# Fitting a minibinder to 4-oxalocrotonate tautomerase, swap by swap

An aspartate stands out on one helix of 4-oxalocrotonate tautomerase, a negative charge among mostly greasy neighbors. That helix and a nearby strand were the main docking surface for a 94-residue minibinder.

The target: MDGLDKPGHDDSNREKTMPEITVSMAEGRTDEQKAGMMRDITQALVKNLGVDADAVVIQINEAPLRHKMKGGKTFVERAAAAKK

The starting binder: SSAALALLPVSGDGDVSRAVVVSAAGSGSPTIDMEDDDDFLALAFLRRDKNGDLYLRVLIADFKDGEYRPKTYTEKVDSEDEAVAALQRIAAAN

Predicted structure:
């Protein structure tokens, strides 16, 4: 822990609760990549907010590409356009 | 490319270290929505140290090129507005 992240300066966190964090994404990333992300988010919250790691709950919601839409196009359609 | 960006909540009494990542489109949302063409998300914290100096710390969870490569940035800022600008620069560089 570096000198910028001293717990004594973060004493305003009187209730060590966190909302559940949900990350929504299209499917395709590996289990190792997703677990790595969730671990790093957890550690960043512990280090920077002083919360207990057990108070951090992270859920990843994955959608098939055909069930996720941006700008009126499915992610299947978006991937096809990117190849042109 | 696009990025998911965090908005920094400001807690009372001047302690701003309780930031949680939100999507670039949302404020106050508990859900971070990574778009398919966004290969990272940012988790940003605004911290005041014992000398009263204000720092932005950013974790970038980067999935480019099929690999997970986290990055951490720390930047001294003079205000929340400067922190938001710095976050935008960091996100744009990734």
């Amino acid at each position: 822990m570096d000198g910028l992240d001293k717990p004594g300066h973060d004493d305003s966190n009187r209730e060590k609760t966190m909302p559940e964090i949900t990350v929504s994404m299209a499917e395709g990333r590996t289990d190792e990549q997703k677990a790595g992300m969730m671990r790093d988010i957890t550690q960043a919250l512990v280090k920077n907010l002083g919360v207990d790691a057990d108070a951090v709950v992270i859920q990843i919601n994955e959608a098939p590409l055909r069930h996720k839409m941006k700008g009126g196009k499915t992610f299947v359609e978006r991937a096809a356009a990117a190849k042109k | 490319s696009s990025a998911a960006l965090a908005l920094l909540p400001v807690s009372g009494d001047g302690d701003v270290s309780r930031a949680v990542v939100v999507s670039a489109a949302g404020s106050g949302s508990p859900t971070i929505d990574m778009e398919d063409d966004d290969d990272f998300l940012a988790l940003a914290f605004l911290r005041r140290d014992k000398n009263g100096d204000l720092y932005l710390r950013v974790l970038i969870a980067d999935f480019k090129d099929g690999e997970y490569r986290p990055k951490t940035y720390t930047e001294k800022v003079d205000s929340e507005d400067e922190a938001v600008a710095a976050l935008q620069r960091i996100a744009a560089a990734n």

Every structure here was modeled, and every binding outcome is a prediction, not a measurement. A script chose the swaps, always in the binder, and each trial was compared with the best design so far, the incumbent.

## Trial 1

The first swaps were E35->Y, F45->Y and R48->N. E35 had formed a salt bridge with target K70, F45 had rested against target A44, L45, N48 and L49, and R48 had no lasting contact.

The predictions flagged a possible large loss of affinity, with no reliable pose. Losing a charge pair or pushing a hydroxyl into a greasy patch could have been responsible.

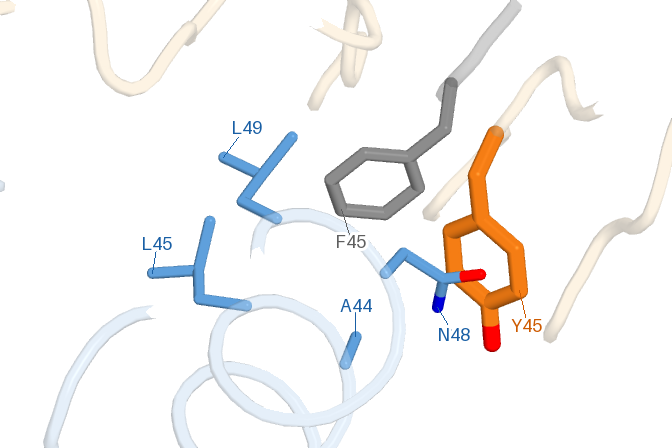
F45->Y beside target A44, L45, N48 and L49, with the old side chain gray, the new one orange and the target's residues blue. Here and below, any dashes link polar atoms that lie close in one sampled model; the text follows the consensus of the predictions, so the two can differ.

## Trial 2

Next came S17->L, A19->D and Y68->N. The loop residues S17 and A19 had no regular partners, whereas Y68 lay across target Q33, G36, M37 and D40, hydrogen-bonding to the aspartate.

Set against the incumbent, this variant was a far weaker predicted binder and could not be placed with confidence. Small, polar asparagine probably covered the helix poorly, though the loop swaps may have contributed.

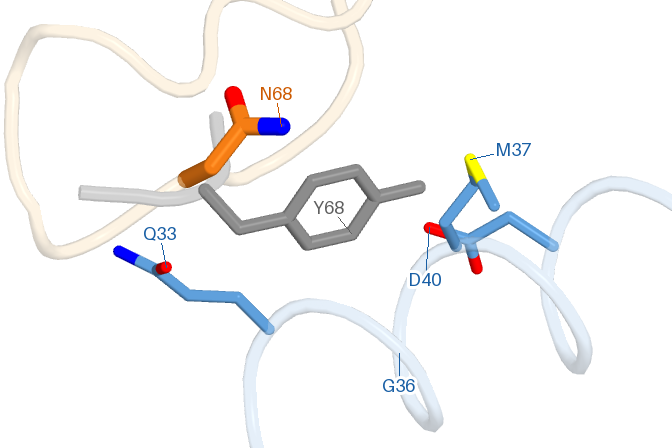
Y68->N, overlaid on the earlier pose, with target Q33, G36, M37 and D40.

## Trial 3

This trial combined M34->R, L43->K and Y68->M. M34 had touched target V23 and M25 and made a backbone hydrogen bond with target S24. L43 had leaned on target I41 and L45, and Y68 on the helix around target D40.

In silico, affinity declined steeply, and no convincing complex emerged. Putting positive charges on hydrophobic surfaces was a plausible cause, since burying a charge means stripping away its water.

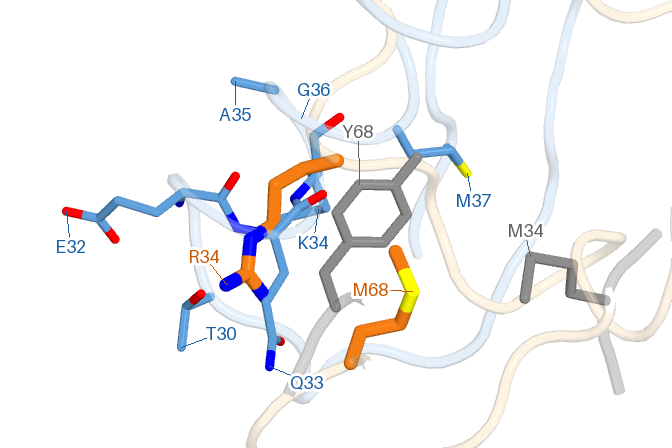
M34->R and Y68->M, overlaid on the earlier pose, near target Q33, G36 and M37.

## Trial 4

D33->E lengthened the acid paired with target K68, and M34->W enlarged the residue against target V23 and M25. F63->M replaced a ring that had met target R29, Q33 and M37.

Computationally, this binder compared very unfavorably with the incumbent, and its pose was uncertain. Each swap kept the broad chemistry, so shape may have been the problem, perhaps the bulky tryptophan's.

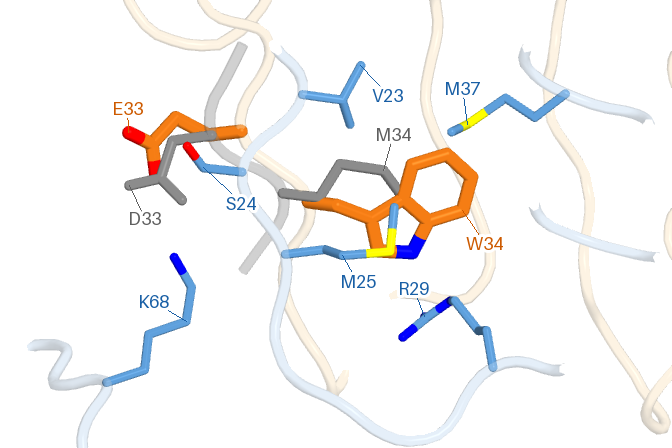
M34->W and D33->E with target V23, S24, M25 and K68.

## Trial 5

L43->K was tried alone. The leucine, on the binder's second strand, had nestled against target I41 and L45.

With this swap, the predicted interaction was severely undermined, leaving no trustworthy pose. Those hydrophobic target residues offered nothing to offset a charge, the likely trouble for lysine. This swap alone could have accounted for trial 3.

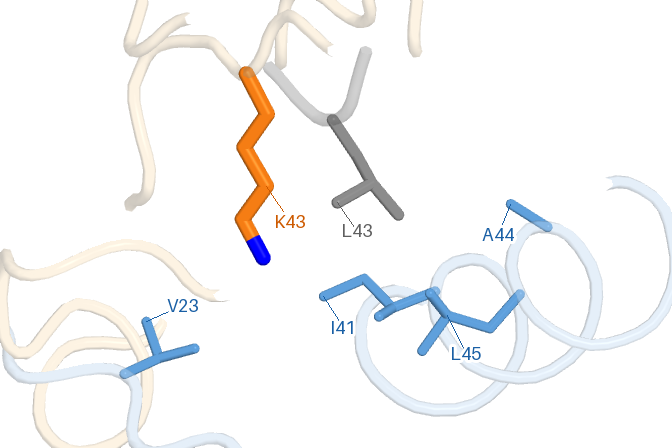
L43->K, overlaid on the earlier pose, with target V23, I41, A44 and L45.

## Trial 6

Here L43->K was joined by D33->Q and R48->E. L43 had contacted target I41 and L45, D33 had paired with target K68, and R48 had no consistent partner.

The model flagged a possible steep drop in affinity and found no dependable arrangement. The added swaps did not rescue the lysine, and their own effects could not be separated from it.

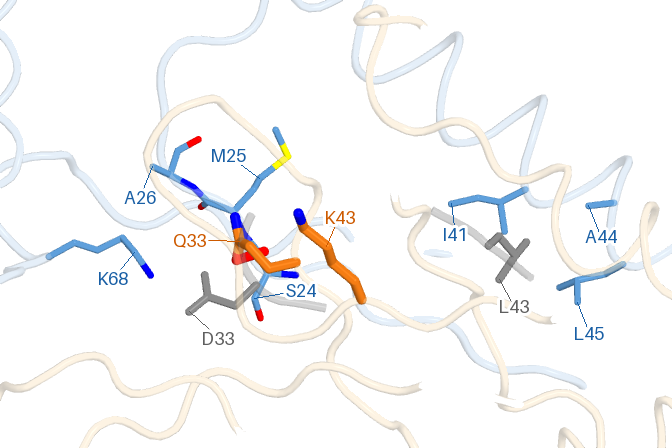
D33->Q and L43->K with target S24, I41, L45 and K68.

## Trial 7

The swaps were D33->E, F45->W and R47->A. D33 had bridged to target K68, F45 had covered the helix from target A44 to L49, and R47 had lain against target N48.

Beside the incumbent, the variant was a weaker predicted binder, without a well-defined pose. Tryptophan may have crowded the helix while alanine gave up a contact, but neither was tested alone.

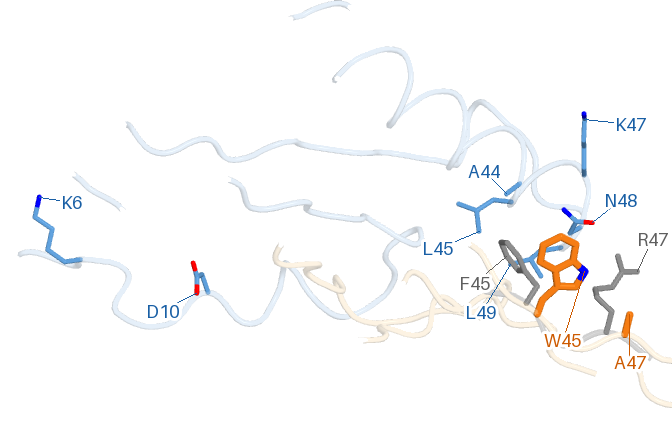
F45->W and R47->A with target A44, L45, K47, N48 and L49.

## Trial 8

P70->S changed a residue on the binder's fourth strand that had rested against target D40.

In silico, affinity improved, and this variant became the incumbent. The serine hydrogen-bonded to D40, something proline cannot do, which probably helped. The pose also shifted: binder E35 reached target F75 and binder F63 reached target M25, while binder D33 and A61 let go of target K68 and M37, respectively.

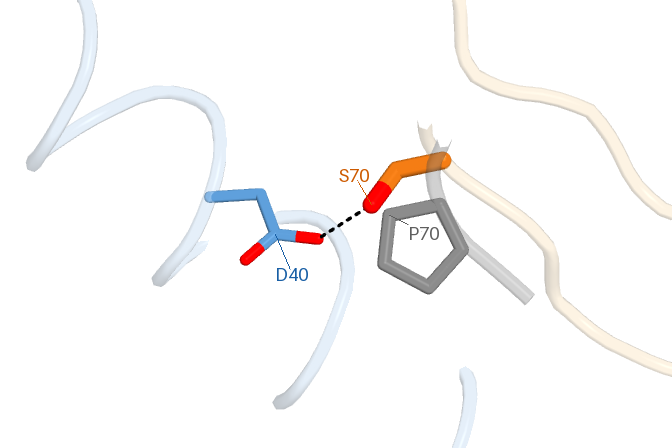
P70->S beside target D40.

## Trial 9

D37->F removed a loop acid that, in the new incumbent, formed a salt bridge with target R29.

Computationally, the variant bound comparably to the incumbent, which stayed in place. The phenylalanine found no steady partner. Binder D33 regained target K68 and binder E35 engaged target M25 and A26, while binder L59 and F63 lost some packing. The R29 bridge seemed dispensable, or these changes offset its loss.

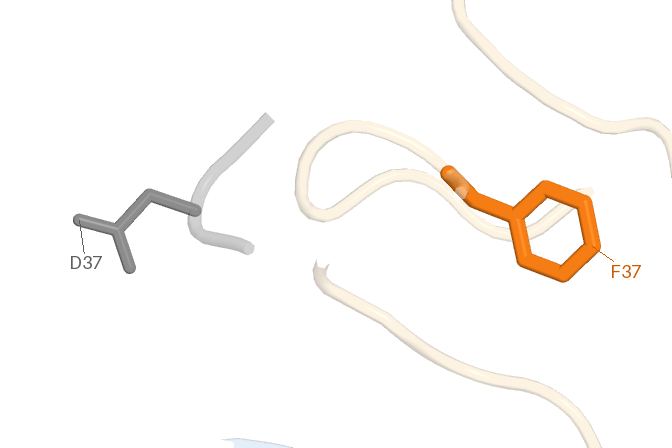
D37->F, with the old binder laid onto the new pose and no target residue close enough to draw.

## Trial 10

This trial made D36->E, F63->I and Y68->N. D36 had paired with target K70 and R78, F63 had touched target M25, R29, Q33 and M37, and Y68 had spanned the helix from target Q33 to D40.

With these swaps, the modeled interaction was undermined. E36 only brushed target R29, and N68 only grazed target G36. I63 kept target R29 and M37 but lost M25. New polar contacts elsewhere apparently did not repay the lost packing and salt bridges.

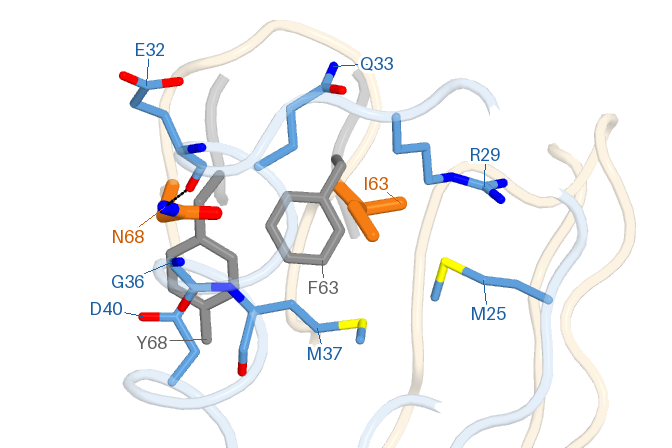
F63->I and Y68->N near target M25, R29, M37 and D40, with the old binder laid onto the new pose.

## Trial 11

I32->W, M34->T and E35->L altered the binder's first strand and the following loop. I32 had made backbone hydrogen bonds with target T22 and S24, and M34 with S24. Both touched target V23, while E35 lay against target K68 and F75.

The predictions flagged a possible loss of affinity. In a shifted pose, W32 met target I21 and kept the T22 bond, but T34 and L35 hardly reached the target. The backbone bonds to S24 were gone, suggesting that the strand pairing had partly unzipped.

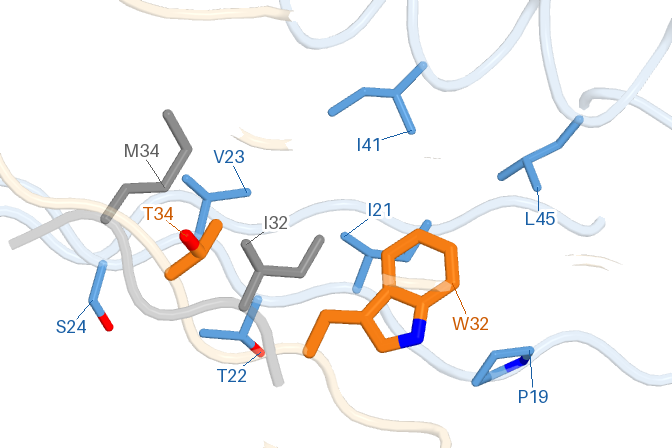
I32->W and M34->T along target I21 to S24, with the old binder laid onto the new pose.

## Trial 12

Next were D37->S, L41->H and Y68->F. D37 had bridged to target R29, binder L41 had pressed on target I41, and Y68 had packed around target D40 and hydrogen-bonded to it.

Relative to the incumbent, this was a much weaker predicted binder, with no credible pose. Position 37 had already tolerated losing its charge, so suspicion fell on the polar histidine facing isoleucine, or on the missing tyrosine hydroxyl.

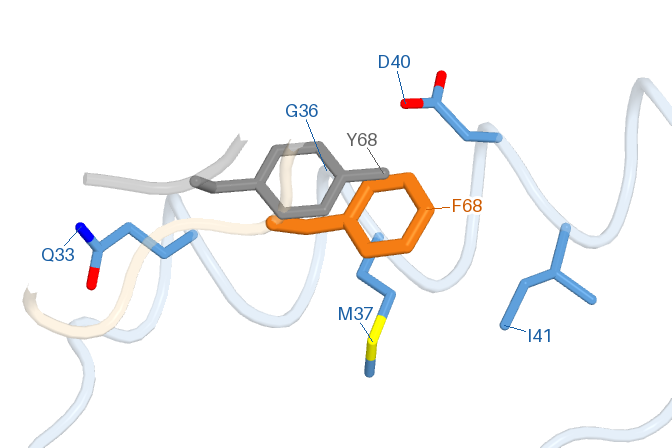
Y68->F, overlaid on the earlier pose, with target M37, D40 and I41.

## Trial 13

The script picked T31->I, F45->L and G66->D. T31 had touched target T22, F45 had covered target A44, L45, N48 and L49, and G66 had made a backbone hydrogen bond to target Q33.

In silico, affinity declined sharply. I31 only skimmed the target strand, the new leucine missed target L49, and binder L41 lost target I41, though D66 kept the Q33 bond. These modest changes did not explain so large a drop.

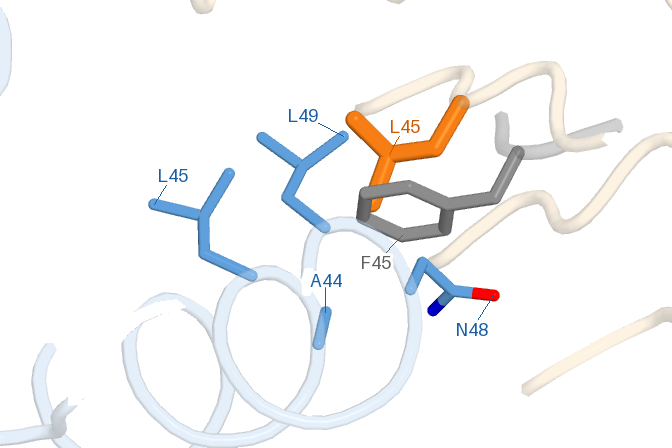
F45->L with target A44, L45, N48 and L49.

## Trial 14

S27->A, F63->N and E67->Q came together. S27 had sat against target P19, F63 had contacted target M25, R29, Q33 and M37, and E67 had scarcely reached target Q33.

Computationally, this binder fared far worse than the incumbent and never settled into a clear pose. The likeliest cause was asparagine at 63, a poor replacement for a ring touching the target's methionines.

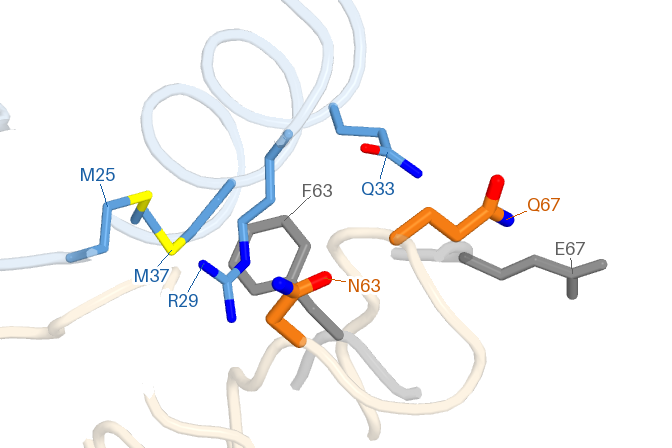
F63->N and E67->Q, overlaid on the earlier pose, with target M25, R29, Q33 and M37.

## Trial 15

This set was D37->V, R57->W and Y68->M. D37 had paired with target R29, R57 had sat near the like charge of target K47, and Y68 had covered the helix around target D40.

The swaps badly undermined the predicted interaction, and no placement was reliable. Any relief from charge repulsion was apparently outweighed, perhaps by tryptophan's bulk or methionine's fit at 68.

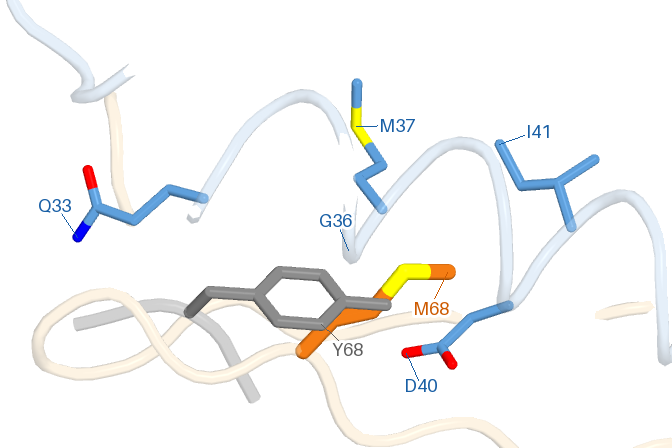
Y68->M with target Q33, G36, M37, D40 and I41.

## Trial 16

The swaps were G26->N, P30->L and E67->K. G26 had no lasting contact, and E67 only brushed target Q33. P30 had lain against target P19 and made a backbone hydrogen bond with target T22.

The model flagged a possible affinity gain, and all three swaps entered the incumbent. L30 packed against target I21, and both it and binder G28 gained backbone bonds to target E20, although binder T31 lost target T22. N26 and K67 stayed peripheral. Replacing proline frees a backbone NH, which plausibly extended the strand pairing, though that swap was not isolated.

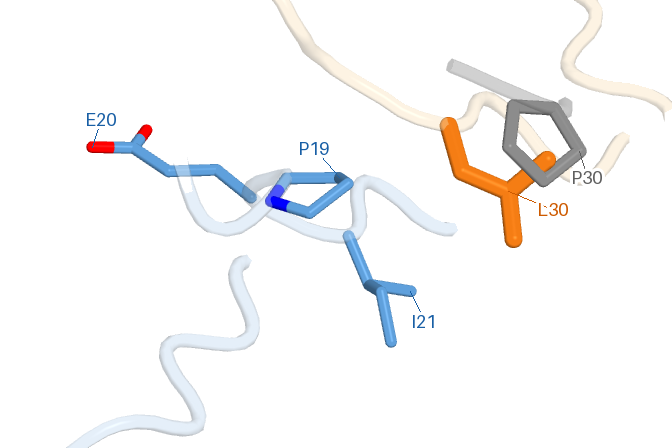
P30->L with target P19, E20 and I21.

## Trial 17

L30->I, F45->L and Y68->L followed. L30 had touched target I21 and paired with the target strand. F45 had covered target A44, L45, N48 and L49, and Y68 had spanned target Q33 to D40.

Set against the incumbent, the variant was a stronger predicted binder and took its place. The pose shifted. I30 kept its backbone bonds and added target P19, binder L45 touched only target L49, and L68 met target D40 and I41. Binder D33 regained target K68, while salt bridges to target R29 and R78 were lost.

Smaller side chains may have let the sheet reseat on the helix. F45->L had also appeared in the much weaker prediction of trial 13, so context probably mattered.

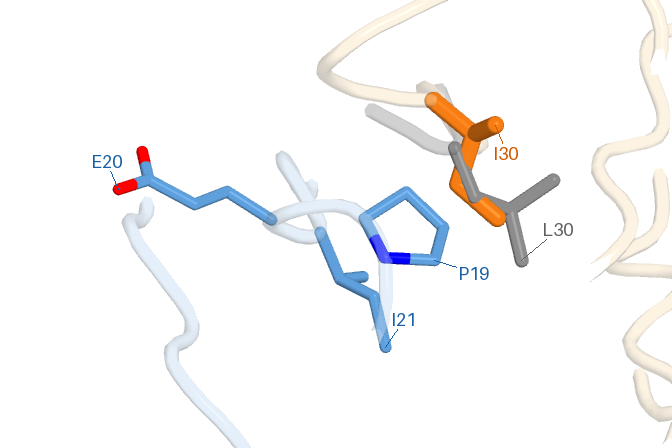
L30->I with target P19, E20 and I21.

## Trial 18

L45->F restored the binder's original residue, replacing a leucine that touched target L49.

In silico, affinity fell far below the incumbent's. The ring reclaimed target A44, L45, N48 and L49, but the pose moved, and binder T31, D33 and E35 lost their contacts with target T22, K68 and M25, respectively. In this background, better local coverage seemingly came at the expense of the overall fit.

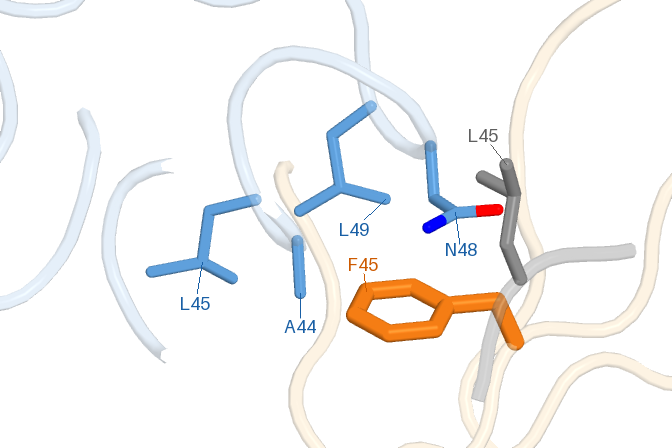
L45->F with target A44, L45, N48 and L49, the old binder laid onto the new pose.

## Trial 19

L59->I changed a residue on the binder's third strand, which by then lay against target A44, L45, N48 and L49.

Computationally, the variant bound far less favorably than the incumbent, with no dependable pose. Isoleucine matches leucine in size but branches closer to the backbone, so this patch probably demanded a particular shape.

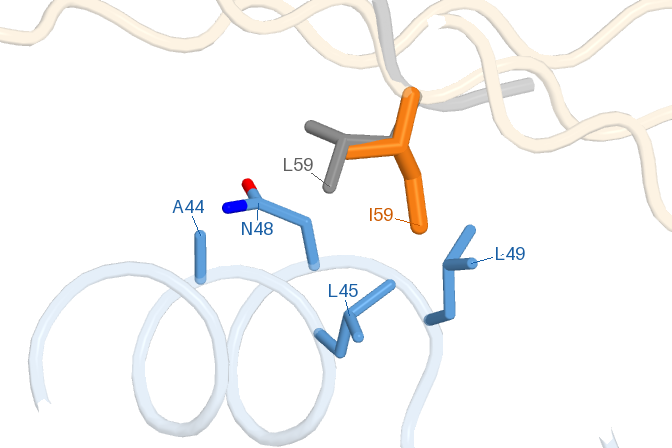
L59->I, overlaid on the earlier pose, with target A44, L45, N48 and L49.

## What this target wants

The best design came from trial 17 and carried G26->N, P30->I, F45->L, E67->K, Y68->L and P70->S. It was predicted to bind far better than the start, with a confidently modeled interface.

Its sequence: SSAALALLPVSGDGDVSRAVVVSAANSGSITIDMEDDDDFLALALLRRDKNGDLYLRVLIADFKDGKLRSKTYTEKVDSEDEAVAALQRIAAAN

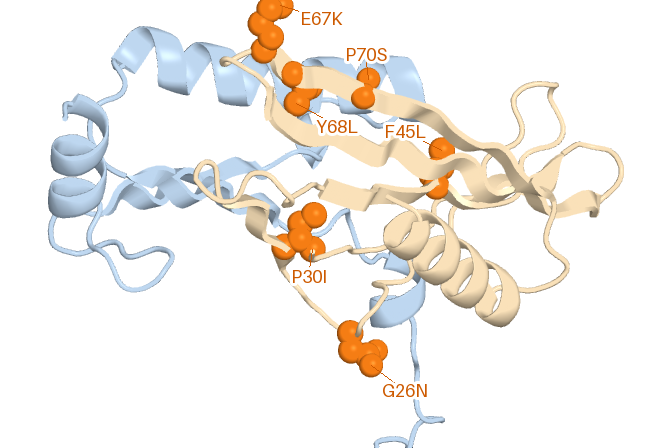
The final complex, with the target pale blue, the binder pale orange and the changed side chains as orange spheres.

The predictions favor pairing with the target's strand: binder G28, I30, I32 and M34 made backbone hydrogen bonds along target E20, T22 and S24. Position 30 suited leucine or isoleucine, likely for their free NH and their packing on target I21. Nearby, acids at binder 33 and 35 complemented target K68, with E35 also reaching target R29.

Against the helix, the predictions favor well-fitted hydrophobic side chains. Binder L41 and L43 covered target I41 and L45, binder L45 and L59 met target L49, and binder F63 and L68 lay over the stretch from target M37 to I41. Serine at 70 helped when introduced, although its bond to target D40 was not among the final contacts.

The clearest things to avoid, by these predictions, are lysine at binder 43, isoleucine at 59 and, in the final pose, phenylalanine at 45. Polar swaps at 41, 63 and 68 and tryptophan at 32 or 34 also look risky, though they were only tried alongside other changes.